The site on this target, a bacterial MarR-type helix-turn-helix protein, posed a problem of mixed chemistry. Its nonpolar residues, including M41, V42, W45 and V49, lay among the acidic E44, E103 and D107 and the basic K38, R48 and R110, so a binder had to cover greasy surface while accommodating charges of both signs. All structures and effects on binding described here came from computation, and none was measured.

Target sequence: MGPTKNLSYLIHHLAGVMGKQSDQVLQEQLGIGLSQYKILMVLEWNPRVQQKSIGDSLGQTEASISRQIKLLKAKGLLVSKTDPSNRRKHITAPTPLGMQITEAATDILRRSFDPDFASLGDDQLLQLTAGLQHLHRLTCKPGKPGACDHQLGL

Starting binder: VADDFSGFSAEEAREVAERIRRRLERYYGGDPELVRRIRAIRENAKNPQDKLAQLVRLAKEYFL

In silico complex, binder last:
Amino acid sequence: MGPTKNLSYLIHHLAGVMGKQSDQVLQEQLGIGLSQYKILMVLEWNPRVQQKSIGDSLGQTEASISRQIKLLKAKGLLVSKTDPSNRRKHITAPTPLGMQITEAATDILRRSFDPDFASLGDDQLLQLTAGLQHLHRLTCKPGKPGACDHQLGL
Amino acid sequence: VADDFSGFSAEEAREVAERIRRRLERYYGGDPELVRRIRAIRENAKNPQDKLAQLVRLAKEYFL
């Protein structure tokens, strides 16, 4: 099947290139990386999520997530307090500055890539999106490595 | 379950859900499919914590 010979390479390569470029532009403009942006978003949605679950979702060790959370706290982007329902646990959530930083990061990422996506025109962009959604449904099955049901641990 | 928000108060769940909804609409509100999915969540959610869980799943698709 001729169309499939190049598709796997393109998906892997684009994901890698966009990830590196996202990380670089966020570091340059905001002083946080792509991983730290994602950590902030997850904790905004569920301040009670376990660090191991964040690590599993992002493909990182719990130790790496713990270190990044400490850095984000030191920058004033996260704050922790004791969970009222379990004094041995902490609730960790973005500060107002942390939420401003995630909004700024989303703006930067959209400005960085939206013009490239828009250059396809509406029809081609819709077809590409639908194709990727179809492939995502076929590949992101329960129990498979990297499946969506195991990501973010929320 | 890792996406269980039953430990959130109703007020806390509403606040986080509304923040997620506003960000989704700010960045992707021109997508009619997103607007339809947000409306369906609002109309069909069983309680504020369920609404939050559904909006978080939607936000994963758009932001992560």

The starting design was a 64-residue minibinder with three helices and an N-terminal loop. Helix 1 ran past target W45, E44 and E103, while helix 3 faced target M41 and W45. In each round, a script made two mutations in the parent sequence, meaning the best design up to that point. Mutated positions always belong to the binder, and their contact partners to the target.

Round 1 combined A2I in the N-terminal loop with R26K in helix 1. A2 had only grazed target G153 and L154, and R26 had formed salt bridges with E103 and D107. Predicted affinity increased, and the variant became the parent sequence. I2 lay against V42, V49 and S57, while K26 kept only the E103 salt bridge. The loop formed backbone hydrogen bonds to target N46 and S53. The larger nonpolar side chain probably anchored it, although the two mutations were not tested separately.

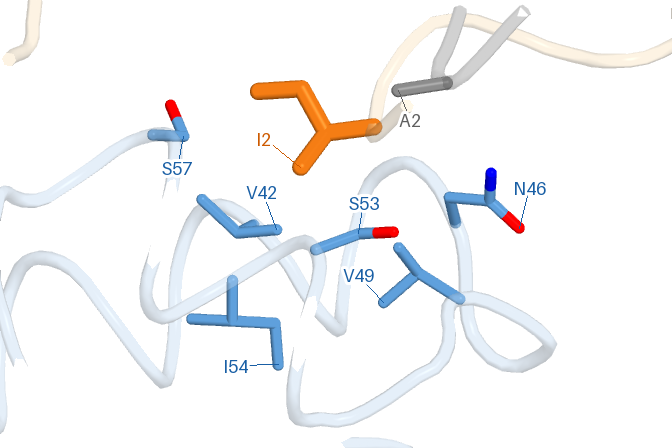
A2I near target V42, N46, V49 and S57, with the old binder laid onto the new pose, the old side chain gray, the new one orange and target residues blue. The close-ups each come from a single predicted structure, whose polar contacts are dashed; the text follows the consensus of the predictions, so the two can differ.

Round 2 paired D4E with Y27R. The backbone of D4 had hydrogen-bonded to target N46, and Y27, in helix 1, had rested on E103, T106 and D107, with hydrogen bonds to E103 and R110. The result was a large predicted loss, and the parent sequence stayed. The variant could not be placed reliably, so no new contacts could be assigned. Arginine may have been a poor substitute for a flat ring despite the nearby acids, but D4E could also have contributed.

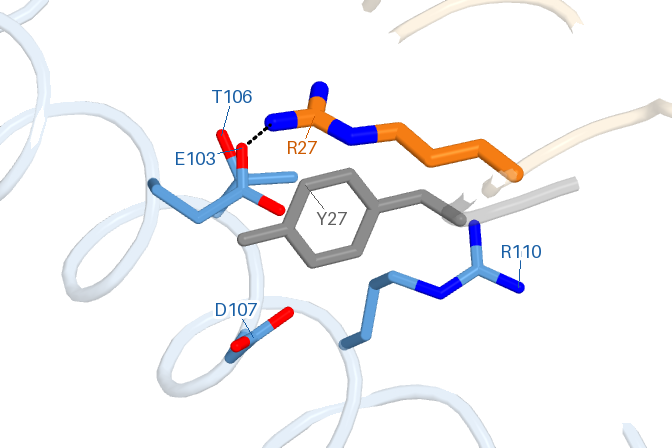
Y27R beside target E103, T106, D107 and R110.

In round 3, I2S replaced the residue lying on target V42, V49 and S57, and Y28F altered a helix 1 ring that leaned on R110. Predicted affinity decreased, and neither was kept. The binder shifted, S2 found no lasting partner, and F28 only brushed R110. The loop also lost hydrogen bonds to N46 and S53, suggesting that serine was too small and polar to hold it there.

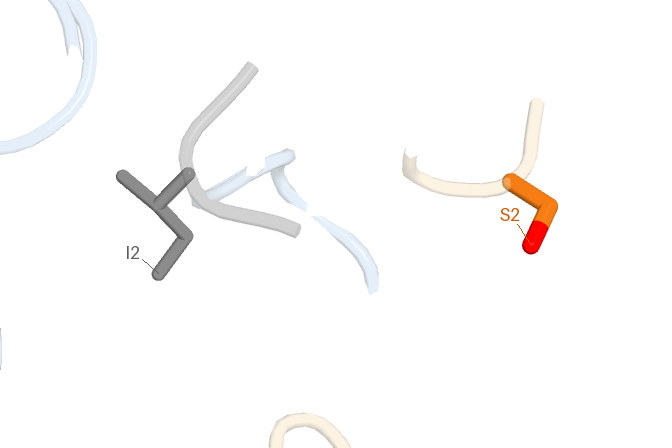
I2S, with the old binder laid onto the new pose and no target residue close enough to be shown.

Round 4 introduced I2V, shortening the side chain on target V42 and V49, and A59M, at a helix 3 position set against W45. The pair was discarded after a large predicted loss. V2 still reached V42 and V49, and M59 touched both M41 and W45. However, binder F63 lost its contact with W45, and binder L64 its hydrogen bond to K38. Methionine may have crowded a space suited to alanine.

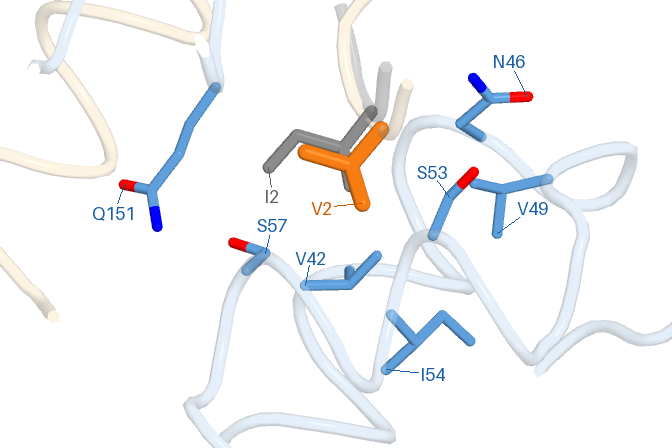
I2V among target V42, N46, V49, S53 and S57.

I20A and F63M followed in round 5. I20, in helix 1, had contacted target W45, and F63, in helix 3, had spanned M41, W45 and T106. Predicted affinity fell sharply, leaving the parent sequence unchanged. A20 scarcely reached W45, and M63 retained only that partner. Both mutations thinned the nonpolar cover around the tryptophan, a likely cause that could not be apportioned between them.

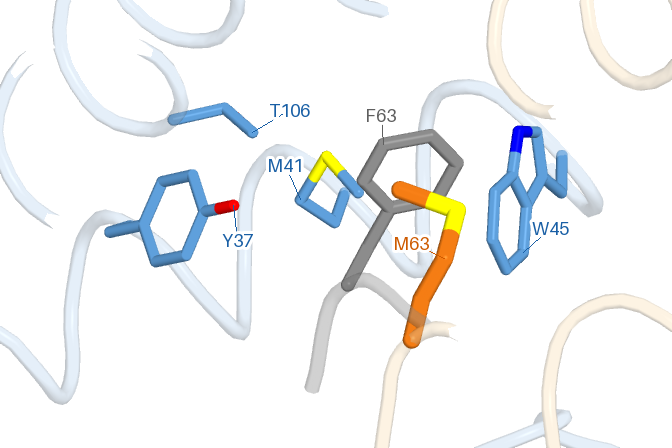
F63M near target Y37, M41, W45 and T106.

Round 6 tested E12D with A59M. E12, in helix 1, had formed a salt bridge with target R48, and A59 had sat against W45. This variant also showed a large predicted loss and was dropped. D12 had no stable partner, presumably because it was too short to reach R48, while M59 stayed on W45. Two poor results with A59M cast suspicion on bulk at that position, though it was never changed alone.

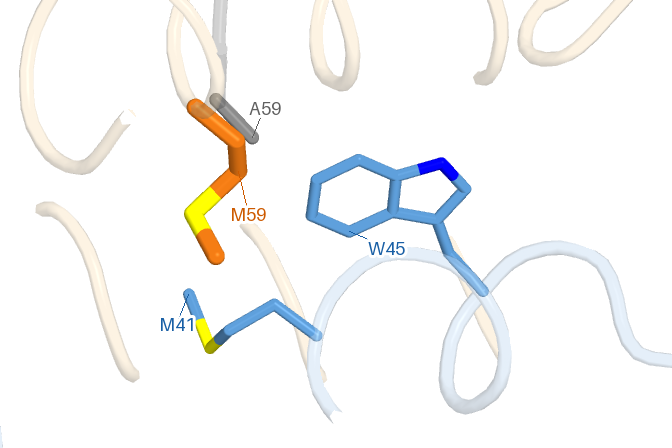
A59M beside target M41 and W45.

Round 7 made L34V in helix 2 and K51A in helix 3, where neither original residue had consistently touched the target. Predicted affinity was essentially unchanged, and the parent sequence was retained. The replacements likewise stayed clear of the target, which probably explained the lack of effect.

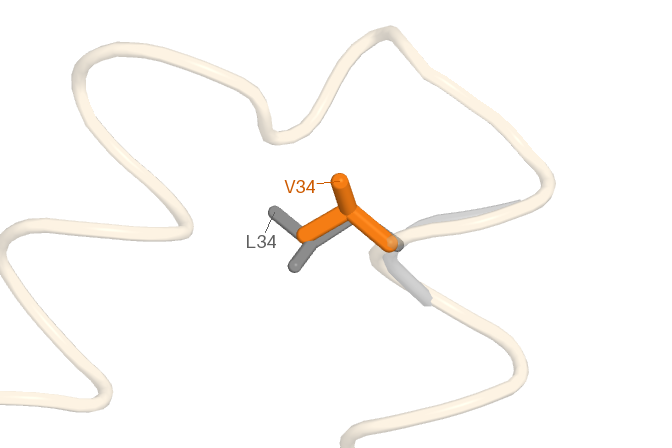
L34V, with no target residue near enough to be drawn.

Round 8 combined I2P with Y27F. I2 had covered target V42, V49 and S57 and hydrogen-bonded to N46, while Y27 had lain along E103, T106 and D107. A predicted loss followed, and both were set aside. P2 made only glancing contact with N46. F27 preserved the ring packing but lacked the hydrogen bond to the E103 backbone. Proline has no backbone NH to donate and probably unseated the loop, though the missing tyrosine hydroxyl may also have mattered.

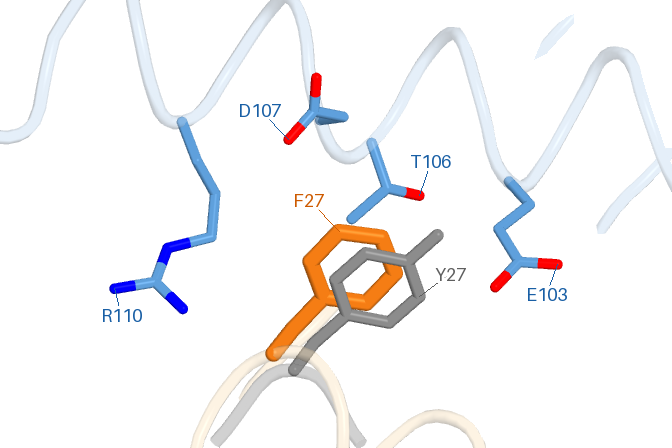
Y27F alongside target E103, T106, D107 and R110.

In round 9, I2T and F5A changed two loop residues, the first in contact with target V42, V49 and S57, the second with W45 and N46. Predicted affinity decreased steeply, so the parent sequence stood. The binder moved, neither new residue kept a steady contact, and the loop's hydrogen bonds to N46 and S53 disappeared. Threonine is branched like isoleucine, but its smaller size and hydroxyl probably suited this patch poorly. The share due to F5A was unresolved.

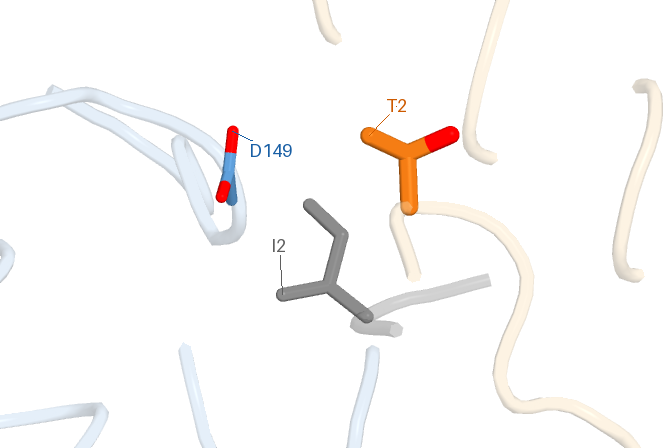
I2T with target D149, the old binder laid onto the new pose.

Round 10 brought together V1S and Y27W. V1 had touched target D149 and made a backbone hydrogen bond to S53, and Y27 had occupied the surface formed by E103, T106 and D107. The pair gave a predicted gain and was carried forward as the parent sequence. S1 kept the S53 bond and added one to D149. W27 retained the packing and the backbone bond to R110 while hydrogen-bonding to E103. The indole plausibly offered a broader face together with a donor suited to this acidic surface, although serine may have supplied part of the gain.

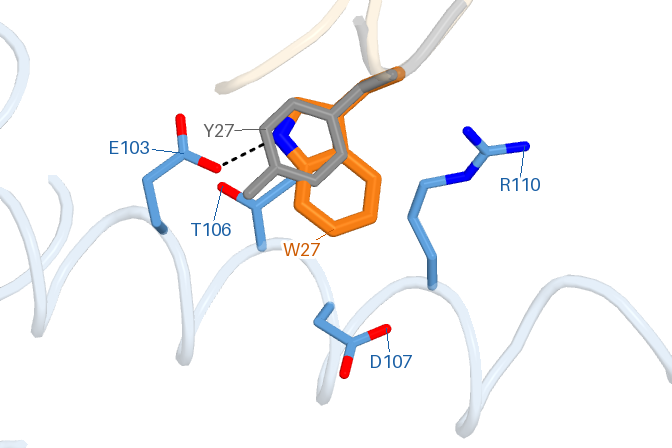
Y27W against target E103, T106, D107 and R110.

Round 11 applied G7Y, at a loop position that hardly reached target R48, and W27S, which removed the ring from E103, T106 and D107. Predicted affinity declined, and the variant was not adopted. Y7 leaned on R48 and hydrogen-bonded to N46, but S27 kept only the backbone bond to R110, and binder R23 lost its salt bridge to E103. The added loop contacts apparently did not offset the missing ring.

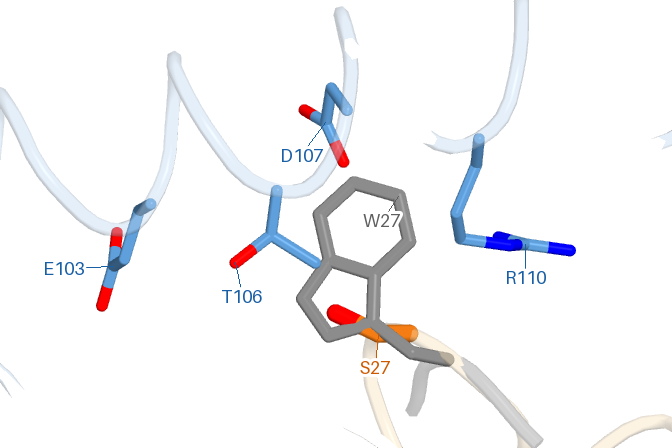
W27S near target E103, T106, D107 and R110.

Round 12 paired I2V, on target V42, V49 and S57, with K60R, at a helix 3 residue that touched W45. The outcome was a predicted loss, and the parent sequence remained. V2 held the same partners and added S53, R60 still met W45, and binder F5 lost contact with W45. These contacts did not clearly explain the decline. Valine may have filled the patch less completely, or arginine may have fitted poorly.

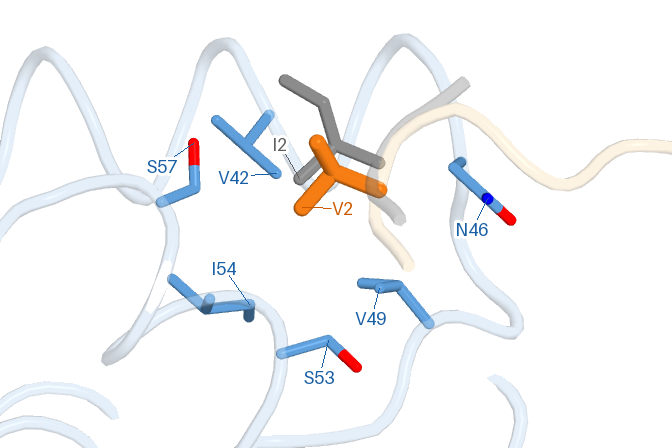
I2V near target V42, N46, V49, S53 and S57.

In round 13, F5V and K60A reduced two side chains that had both contacted target W45, with F5 also touching N46. Predicted affinity increased, making this variant the parent sequence. V5 only skimmed N46 and A60 only skimmed W45. Binder L64 gained contact with V42, while binder I2 lost contact with S57. Removing bulk may have let the binder's C-terminus settle more closely, but the contacts gave only a weak explanation and neither mutation could be credited alone.

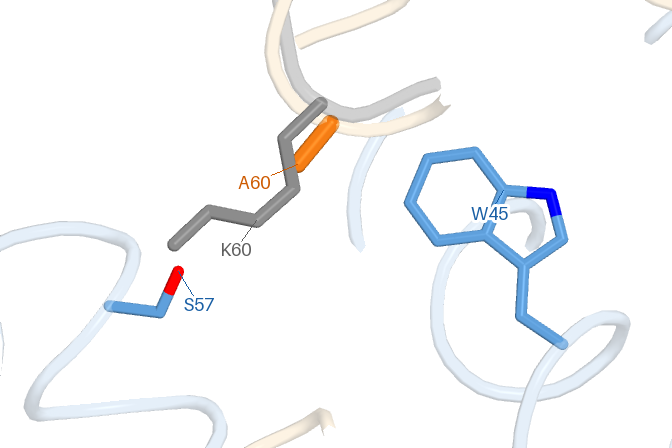
K60A near target W45 and S57.

Round 14 tested F8V and R37Q. F8, in the loop, had lain across target N46, P47 and R48, and R37, in helix 2, had touched G153. Predicted affinity held about level, and the parent sequence was kept. V8 made only marginal contact with R48, and Q37 hydrogen-bonded to the L154 backbone. Either the ring contributed little or the new bond compensated for it.

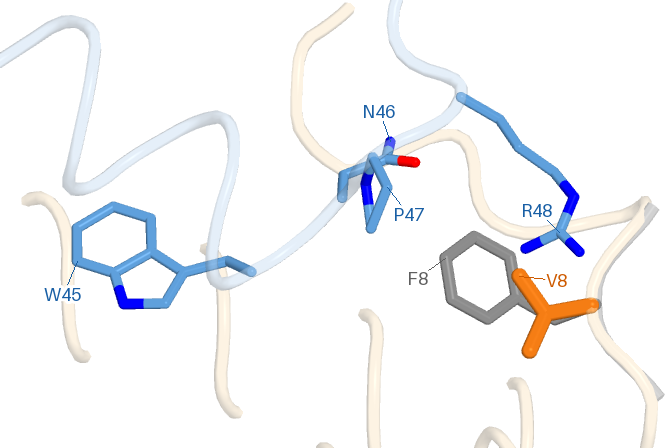
F8V beside target W45, N46, P47 and R48.

Round 15 combined V16E in helix 1 with A60I in helix 3. V16 had rested on target W45, which A60 had only just reached. Both were rejected after a predicted loss. E16 remained against W45, I60 made little contact, and binder L64 no longer met V42. A carboxylate beside the tryptophan and near target E44 was probably unfavorable, and renewed bulk at position 60 may have added to the cost.

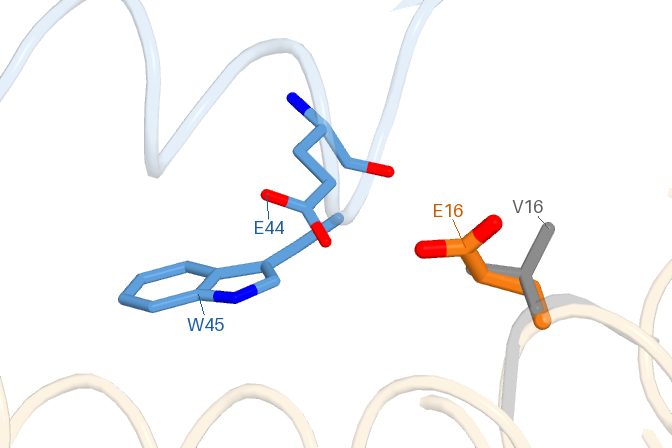
V16E next to target E44 and W45.

Round 16 introduced F8L, replacing the ring on target N46, P47 and R48, and V16S, replacing the valine on W45. There was no appreciable change in predicted affinity, and the parent sequence stayed. L8 contacted only R48, while S16 hydrogen-bonded to the W45 backbone. New backbone hydrogen bonds to target R48 and E44 may have helped balance the lost packing. Position 8 again appeared tolerant, and position 16 seemed to accept a small, uncharged polar residue.

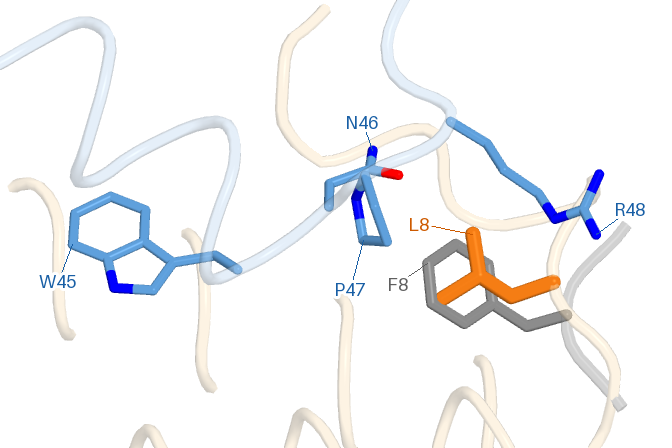
F8L near target W45, N46, P47 and R48.

The best design overall came from round 13 and carried V1S, A2I, F5V, R26K, Y27W and K60A. It showed a large predicted gain over the starting binder, and its interface was modelled with confidence.

Final binder: SIDDVSGFSAEEAREVAERIRRRLEKWYGGDPELVRRIRAIRENAKNPQDKLAQLVRLAAEYFL

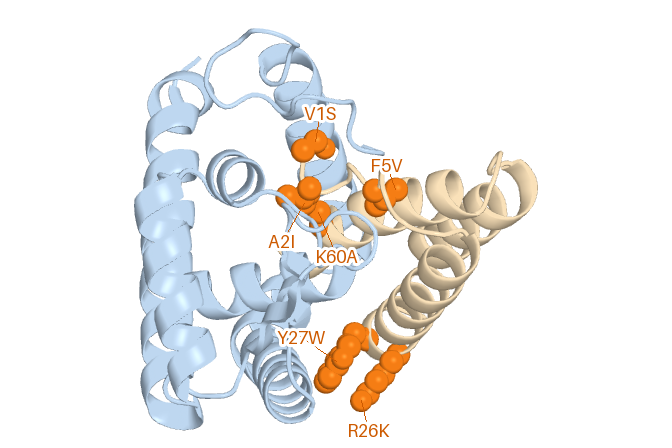
The final complex, with the target pale blue, the binder pale orange and side chains that differ from the start shown as orange spheres.

Taken together, the predictions favored a close nonpolar fit around target W45, supplied by binder V16, I20, V56, A59, F63 and L64. Within that cluster they favored bulk at positions 20 and 63 and alanine at 59 and 60. On one flank, isoleucine at binder position 2 covered target V42 and V49, with the loop backbone bonded to N46 and S53. On the other, a large aromatic residue able to donate a hydrogen bond, preferably tryptophan, suited position 27 over target E103, T106 and D107. Complementary charges bordered these contacts, pairing binder E12 with target R48, and binder R19, R23 and K26 with target E44 and E103. Binder positions 8, 34, 37 and 51 appeared more permissive.

Because every mutation was made alongside another, these preferences remained inferences. The predictions argued against smaller, polar or proline residues at binder position 2, losing the ring at 27, trimming 20 and 63 together, adding bulk at 59 or 60, shortening the acid at 12, and placing a negative charge at 16.